# Mutants of a minibinder against a DUF721 domain-containing protein

The target is a DUF721 domain-containing protein from Flavobacteriales.

Target sequence: MYRKKYEKRTSNQQSLSELIDFIFKQAGKEELMLEVKAEIAWRKLMGTFLEQWTDKMEVKKGVIYLKINSPAMRNEIIYAKSKIIENINEELDKDYIYDLKIY

Starting binder sequence: DDVELDPDQEEAADALFDHLRSQMIAKAKQMSEEAYLFVKRLFREDPDFVRKMRRKVRRFVKKYPVEGSLDDALSQFLGWLKQ

Here is the predicted structure of the unmutated complex.
Amino acid sequence: MYRKKYEKRTSNQQSLSELIDFIFKQAGKEELMLEVKAEIAWRKLMGTFLEQWTDKMEVKKGVIYLKINSPAMRNEIIYAKSKIIENINEELDKDYIYDLKIY
Amino acid sequence: DDVELDPDQEEAADALFDHLRSQMIAKAKQMSEEAYLFVKRLFREDPDFVRKMRRKVRRFVKKYPVEGSLDDALSQFLGWLKQ
Repeated sequence: MYRKKYEKRTSNQQSLSELIDFIFKQAGKEELMLEVKAEIAWRKLMGTFLEQWTDKMEVKKGVIYLKINSPAMRNEIIYAKSKIIENINEELDKDYIYDLKIY
Repeated sequence: DDVELDPDQEEAADALFDHLRSQMIAKAKQMSEEAYLFVKRLFREDPDFVRKMRRKVRRFVKKYPVEGSLDDALSQFLGWLKQ
């Protein structure tokens, strides 16, 4: 009977995220929010696995830019590029990311 | 363009707005630094945004008794906004 407290907190977190999205849209900052959401999706799906090898990660105008400090990990990301993009876009529920570049 | 509130409603609206602001800033910080700076700037430097959001809170408080915790009131308010 005491599980509703945790469910309510989860609901507020989701509702707050949705409100922030709406506010970005109303301010004409929809692409900035998509870039933020893509960064969050990256950290959720890839971040804990890749964090130690990623010097920098940035999302700009539908492209993920990565600085990877491991040649082996760079090759893994290149091989999986299309699947990574697909998984990020599925998380976004939008075909927003179209490329991933390693520099 | 505001609604008229009695003193108890005014207090409830101010408390709910302050809680909303704090929770939105905290959530934006959890999302990213860019979102954090943007939301903080809206509350600090955009009087139109603040006025519109405070107006929505005041309209909610006018229609619905604010009972329970501020978290409960926030949940009800956020649900109301989606309608």

All structures and binding effects here are computed predictions, presumably reasonable, but not measurements.

## The loop after helix 1 and the faces of helices 1 and 4

The binder mutant Ser32Met is predicted to associate with the target less readily than the starting design. Ser32 sits in a loop against target Val36, and with methionine there the complex has no reliable arrangement. The longer side chain may not fit.

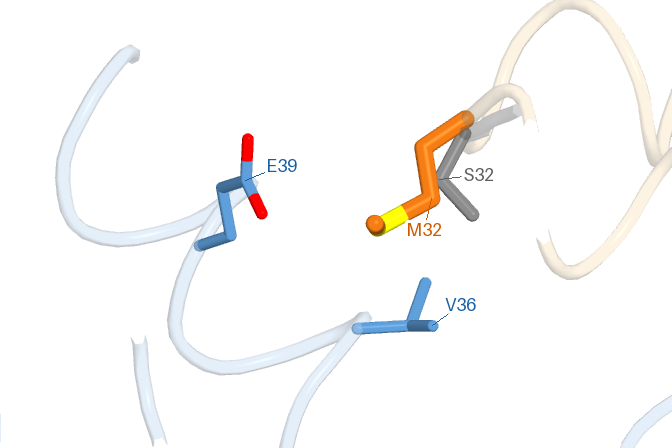
Ser32Met near target Val36 and Glu39, with the old side chain gray, the new one orange and target residues blue. These views use one predicted model apiece and draw its polar contacts as dashes; the discussion ignores those that don't recur across predictions.

In the Gln23Asp mutant, modelled binding is far weaker than in the starting design. Gln23, on helix 1, rests against target Leu16, whereas the mutant finds no convincing binding position. Aspartate is shorter, charged and poor in helices, so it probably makes a bad neighbour for leucine.

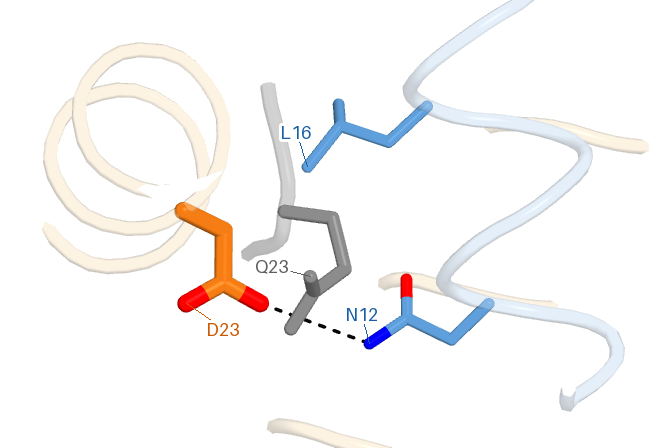
Gln23Asp beside target Asn12 and Leu16.

The Leu74Tyr mutant's predicted affinity is lower than the starting design's. Leu74, on helix 4, only grazes target Asn12, yet tyrosine leaves the binder's placement uncertain. A light contact, it seems, need not mean room for a ring.

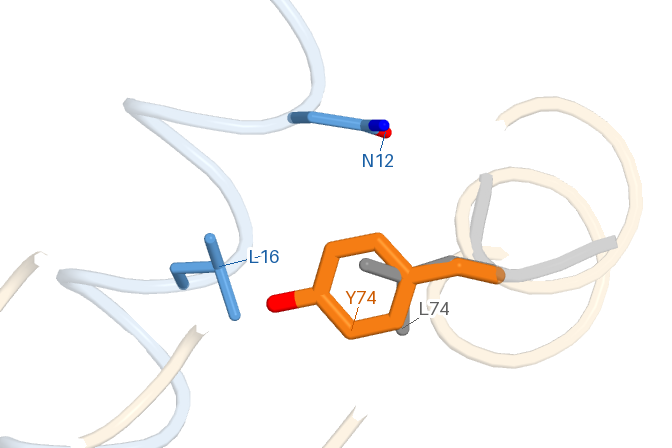
Leu74Tyr laid onto the earlier pose, with target Asn12 and Leu16.

Met31Phe is expected to associate far less readily than the starting design. Met31, on helix 1, lies against target Ile20 and Ile40 and makes a backbone hydrogen bond to target Arg43. The mutant cannot be placed reliably, perhaps because a rigid ring cannot follow a surface that flexible methionine can.

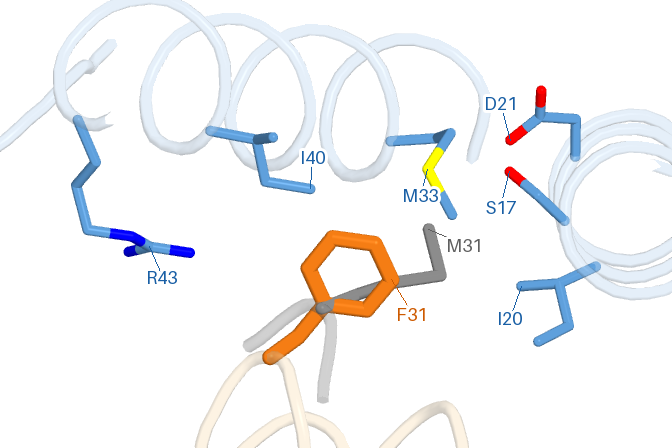
Met31Phe laid onto the earlier pose, among target residues including Ile20, Ile40 and Arg43.

## The start of helix 3

With Phe49Arg, computed binding is stronger than in the starting design. Phenylalanine touches target Ile23, while arginine lies along target Gln26 and Ala27 and hydrogen-bonds to that glutamine. Binder Ser75 also gains a hydrogen bond to target Asn12. A long side chain with a polar tip may suit this partly polar patch. Phe49Arg is carried forward.

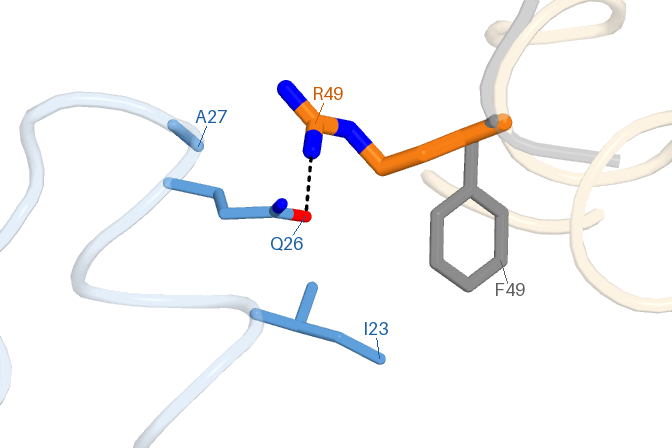
Phe49Arg with target Ile23, Gln26 and Ala27.

## The end of helix 1 and its loop

The Lys27Thr mutant's predicted affinity is about that of the best design so far. Threonine keeps lysine's contacts with target Leu16, Ser17 and Ile20 but loses the packing and hydrogen bond with target Gln13. The binder shifts: among other changes, its Met31 leaves target Val36 and Ile40, and its Glu33 gains a salt bridge with target Arg43. Gains may offset losses, and Lys27 stays.

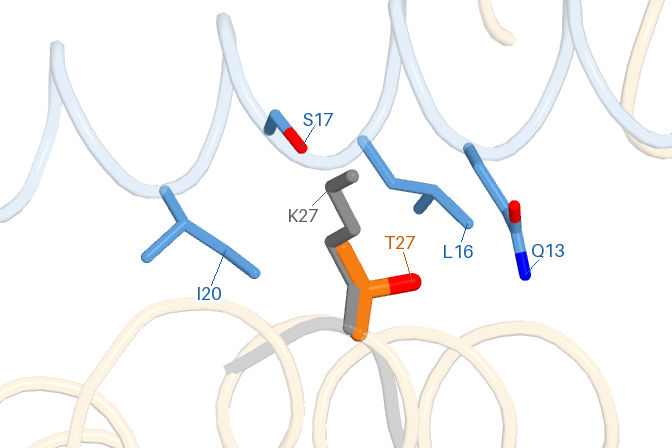
Lys27Thr with target Gln13, Leu16, Ser17 and Ile20, the old binder laid onto the new pose.

Ser32Met, now on the Arg49 background, is predicted to associate far less readily than the best design so far. Serine's contact with target Val36 again gives way to an ill-defined complex. Losses on both backgrounds suggest that this loop position needs a small residue.

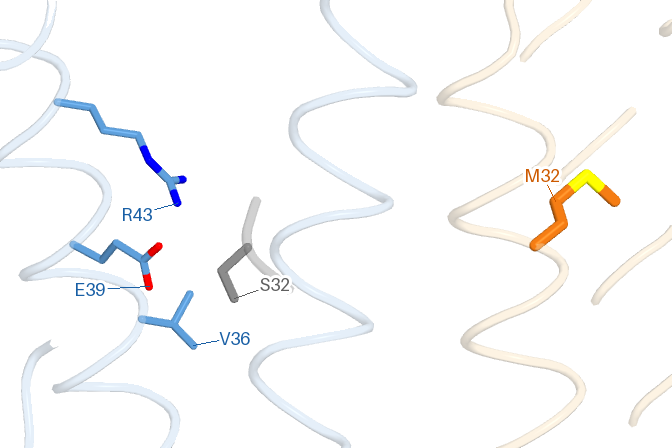
Ser32Met laid onto the earlier pose, near target Val36, Glu39 and Arg43.

In the Lys27Tyr mutant, modelled binding is far weaker than in the best design so far. Lysine runs along target Gln13, Leu16, Ser17 and Ile20, but tyrosine yields no dependable pose. Since threonine is tolerated without the Gln13 hydrogen bond, the ring's bulk is the likelier problem.

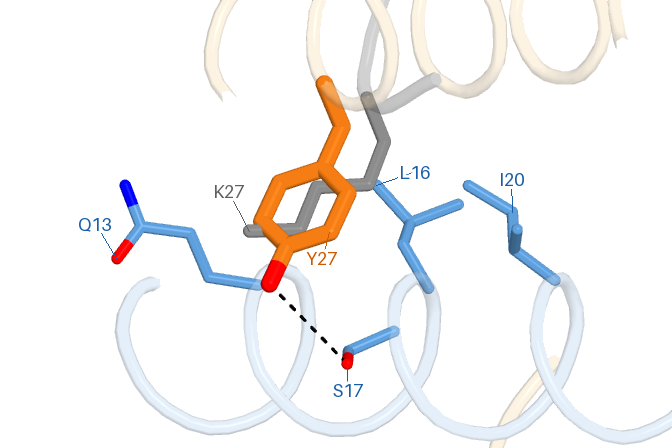
Lys27Tyr beside target Gln13, Leu16, Ser17 and Ile20.

## The face of helix 2

The Leu42Val mutant's predicted affinity is higher than that of the best design so far. Leucine brushes target Ile23, and valine touches target Leu32 just as lightly, but the binder repositions. Its Glu33 gains a salt bridge with target Arg43, and its Glu34 meets target Phe24. Binder Met31 trades target Val36, Ile40 and Arg43 for Ser17. The smaller side chain probably helps by letting the binder settle differently. Leu42Val is carried forward with Phe49Arg.

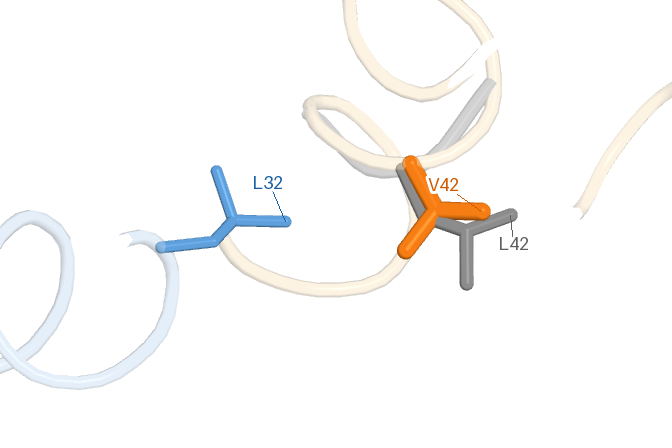
Leu42Val near target Leu32, the old binder laid onto the new pose.

## The target's N-terminal segment and adjoining helix

Gln9Glu is expected to associate about as readily as the best design so far. On helix 1, a faint contact with target Arg3 becomes a salt bridge. Charge pairs exposed to water often add little, which may be the case here. The mutation is not kept.

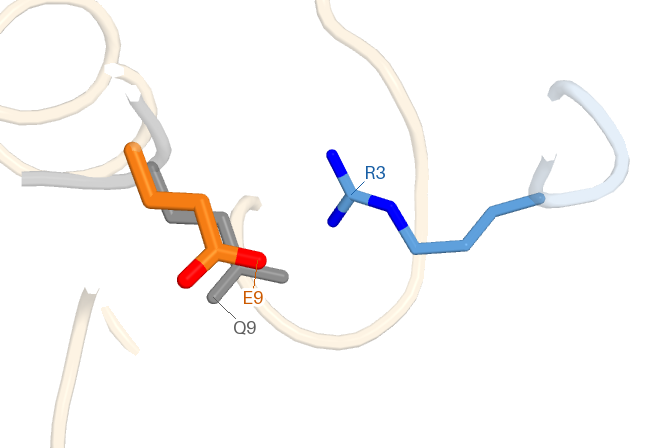
Gln9Glu beside target Arg3.

With Leu78Gln, computed binding is far weaker than in the best design so far. Leu78, on helix 4, presses against target Ser15 and Leu16, and the mutant has no settled position on the target. Glutamine is similar in size, so the likely cost is a polar amide in a hydrophobic contact.

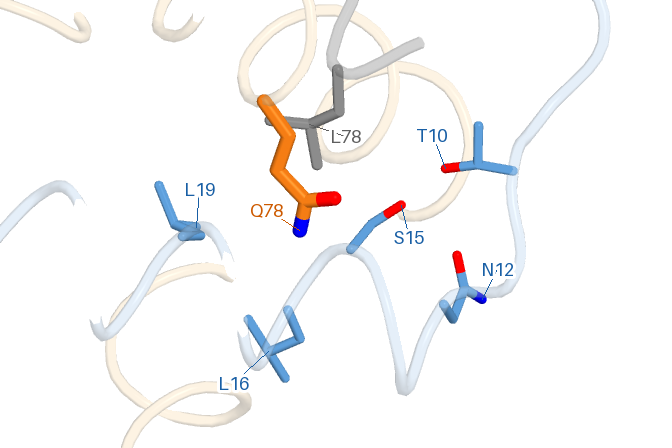
Leu78Gln among target Thr10, Asn12, Ser15, Leu16 and Leu19.

The Leu78Glu mutant's predicted affinity is far below that of the best design so far. Without leucine against target Ser15 and Leu16, the complex is again uncertain. Burying a charge is costly, and both polar replacements point to a need for a nonpolar side chain.

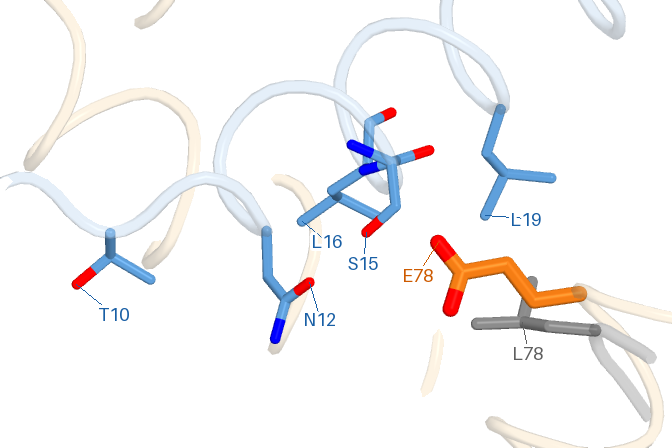
Leu78Glu among target Thr10, Asn12, Ser15, Leu16 and Leu19.

Glu67Trp is predicted to associate about as readily as the best design so far. The loop glutamate only skims target Lys5, and tryptophan makes no lasting contact. A large hydrophobic group presumably offers nothing without a surface to cover. Glu67 stays.

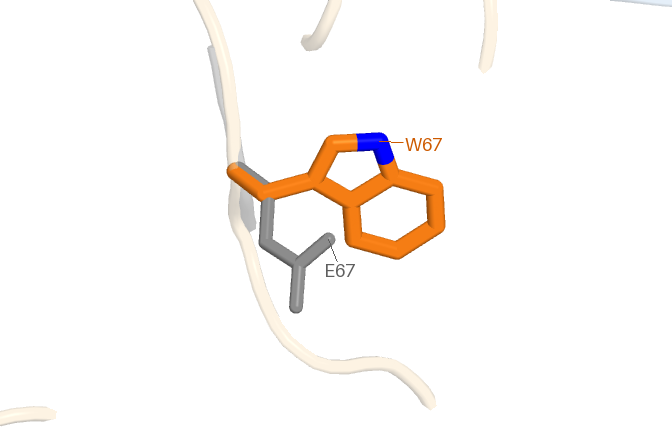
Glu67Trp, the old binder laid onto the new pose, with no target residue close enough to draw.

In the Lys63Tyr mutant, modelled binding is about as strong as in the best design so far. On helix 3, lysine grazes target Arg3, and tyrosine grazes target Arg3 and Lys4. The position seems too peripheral to matter, and the mutation is set aside.

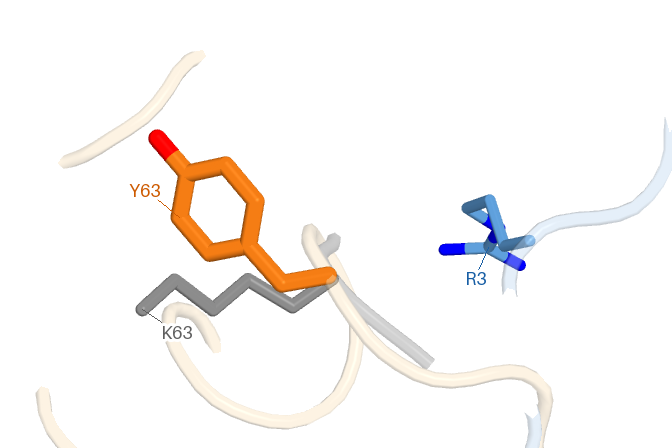
Lys63Tyr near target Arg3.

## Helix 2 and the charges opposite it

The Glu45Ser mutant's predicted affinity roughly matches that of the best design so far. Glu45 forms a salt bridge with target Lys60 but also sits near target Glu35 and Glu58, while serine has no steady partner. Binder Arg41 gains a salt bridge with target Glu39 and is no longer close to target Lys60. Removing attraction and repulsion together may cancel out. Glu45 stays.

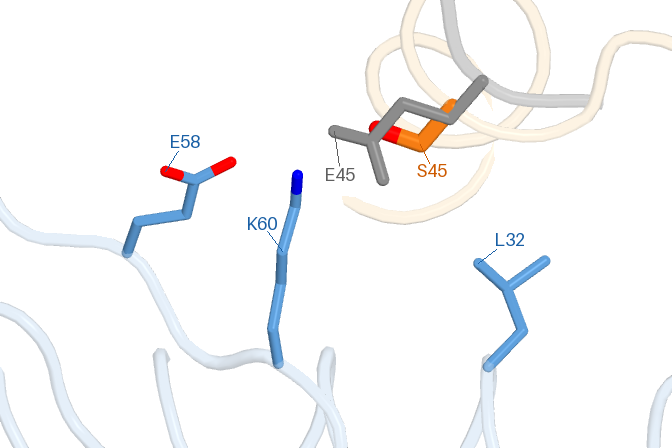
Glu45Ser with target Leu32, Glu58 and Lys60.

Arg41Lys is expected to associate less readily than the best design so far. Although near the like charge of target Lys60, arginine lies against target Leu32 and Glu35, forms a salt bridge with that glutamate and hydrogen-bonds to the backbone of target Val59. Lysine holds none of these contacts steadily. Arginine's broad guanidinium group apparently supplies more than positive charge.

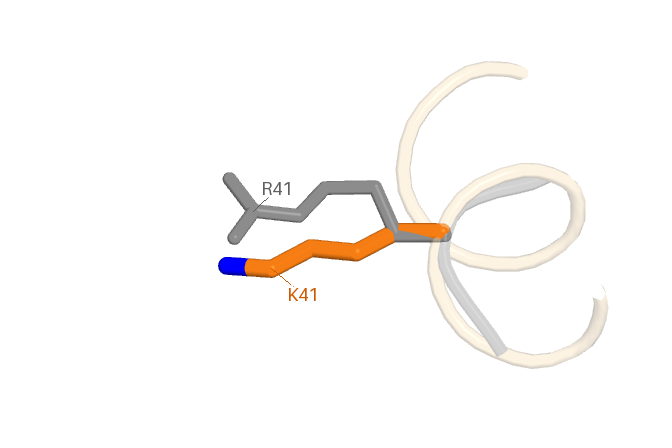
Arg41Lys, the old binder laid onto the new pose, with no target residue close enough to draw.

With Ala35Lys, computed binding is far stronger than in the best design so far. Alanine scarcely reaches target Ile20 and Phe24, whereas lysine lies across both and forms a salt bridge with target Asp21. Binder Glu34 also pairs with target Lys37. Lysine seems to serve twice, its carbon chain covering a hydrophobic patch and its tip meeting a charge at the edge. Ala35Lys is carried forward.

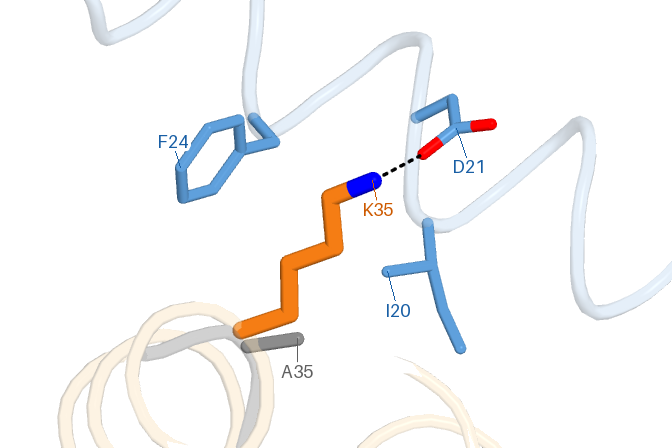
Ala35Lys with target Ile20, Asp21 and Phe24.

The Arg41Glu mutant's predicted affinity is lower than that of the best design so far. Glutamate still touches target Leu32 and gains a salt bridge with target Lys60, while binder Glu45 loses its repulsions with target Glu35 and Glu58. However, the new glutamate itself faces target Glu35 with a like charge. As with lysine, the salt bridge to that residue and the bond to target Val59 are gone, probably the shared cause.

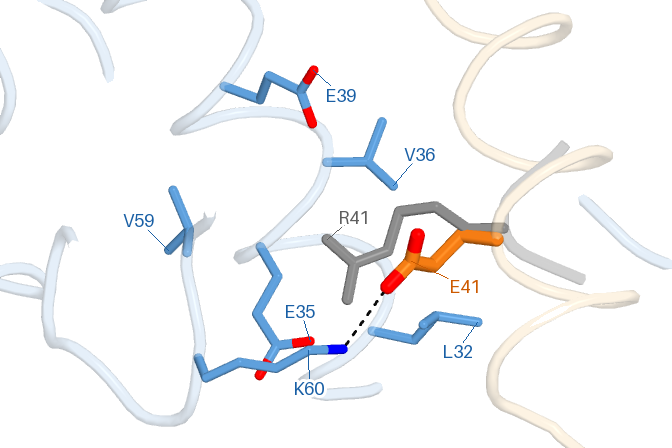
Arg41Glu among target residues including Leu32, Glu35, Val59 and Lys60.

## The whole interface

The best design overall carries Ala35Lys, Leu42Val and Phe49Arg. It is predicted to bind far better than the starting design, with a confidently modelled interface.

Final binder sequence: DDVELDPDQEEAADALFDHLRSQMIAKAKQMSEEKYLFVKRVFREDPDRVRKMRRKVRRFVKKYPVEGSLDDALSQFLGWLKQ

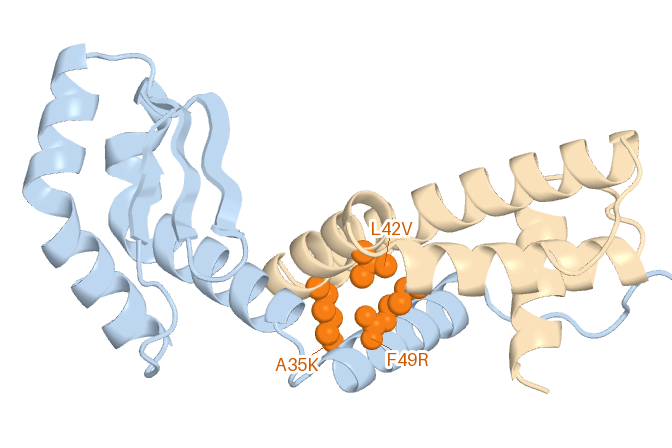
The final complex, with the target pale blue, the binder pale orange and the side chains that differ from the start as orange spheres.

The predictions favor a binder that covers the target's hydrophobic stripe of Leu16, Leu19, Ile20, Ile23 and Phe24. Binder Gln23, Met24, Lys27 and Met31 do this from helix 1, Lys35, Phe38 and Val39 from helix 2, and Leu78 from helix 4. Binder position 78 appears to need a nonpolar side chain and position 31 a flexible one, while position 27 accepts lysine or threonine. The smaller option is favored at positions 32 and 42.

Around this stripe, the predictions favor long side chains that combine packing with a polar bond: binder Lys35 toward target Asp21, and binder Arg41 toward target Glu35 and the Val59 backbone. Arginine is also preferred at binder position 49, where its partner in the final model is target Glu30.

The changes to avoid, on these predictions, are aromatic rings at binder positions 27, 31 and 74, methionine at 32, aspartate at 23, polar residues at 78, and lysine or glutamate at 41. The mutations tried at 9, 45, 63 and 67 make little computed difference, so an extra salt bridge or a larger side chain at the rim is not expected to be enough by itself.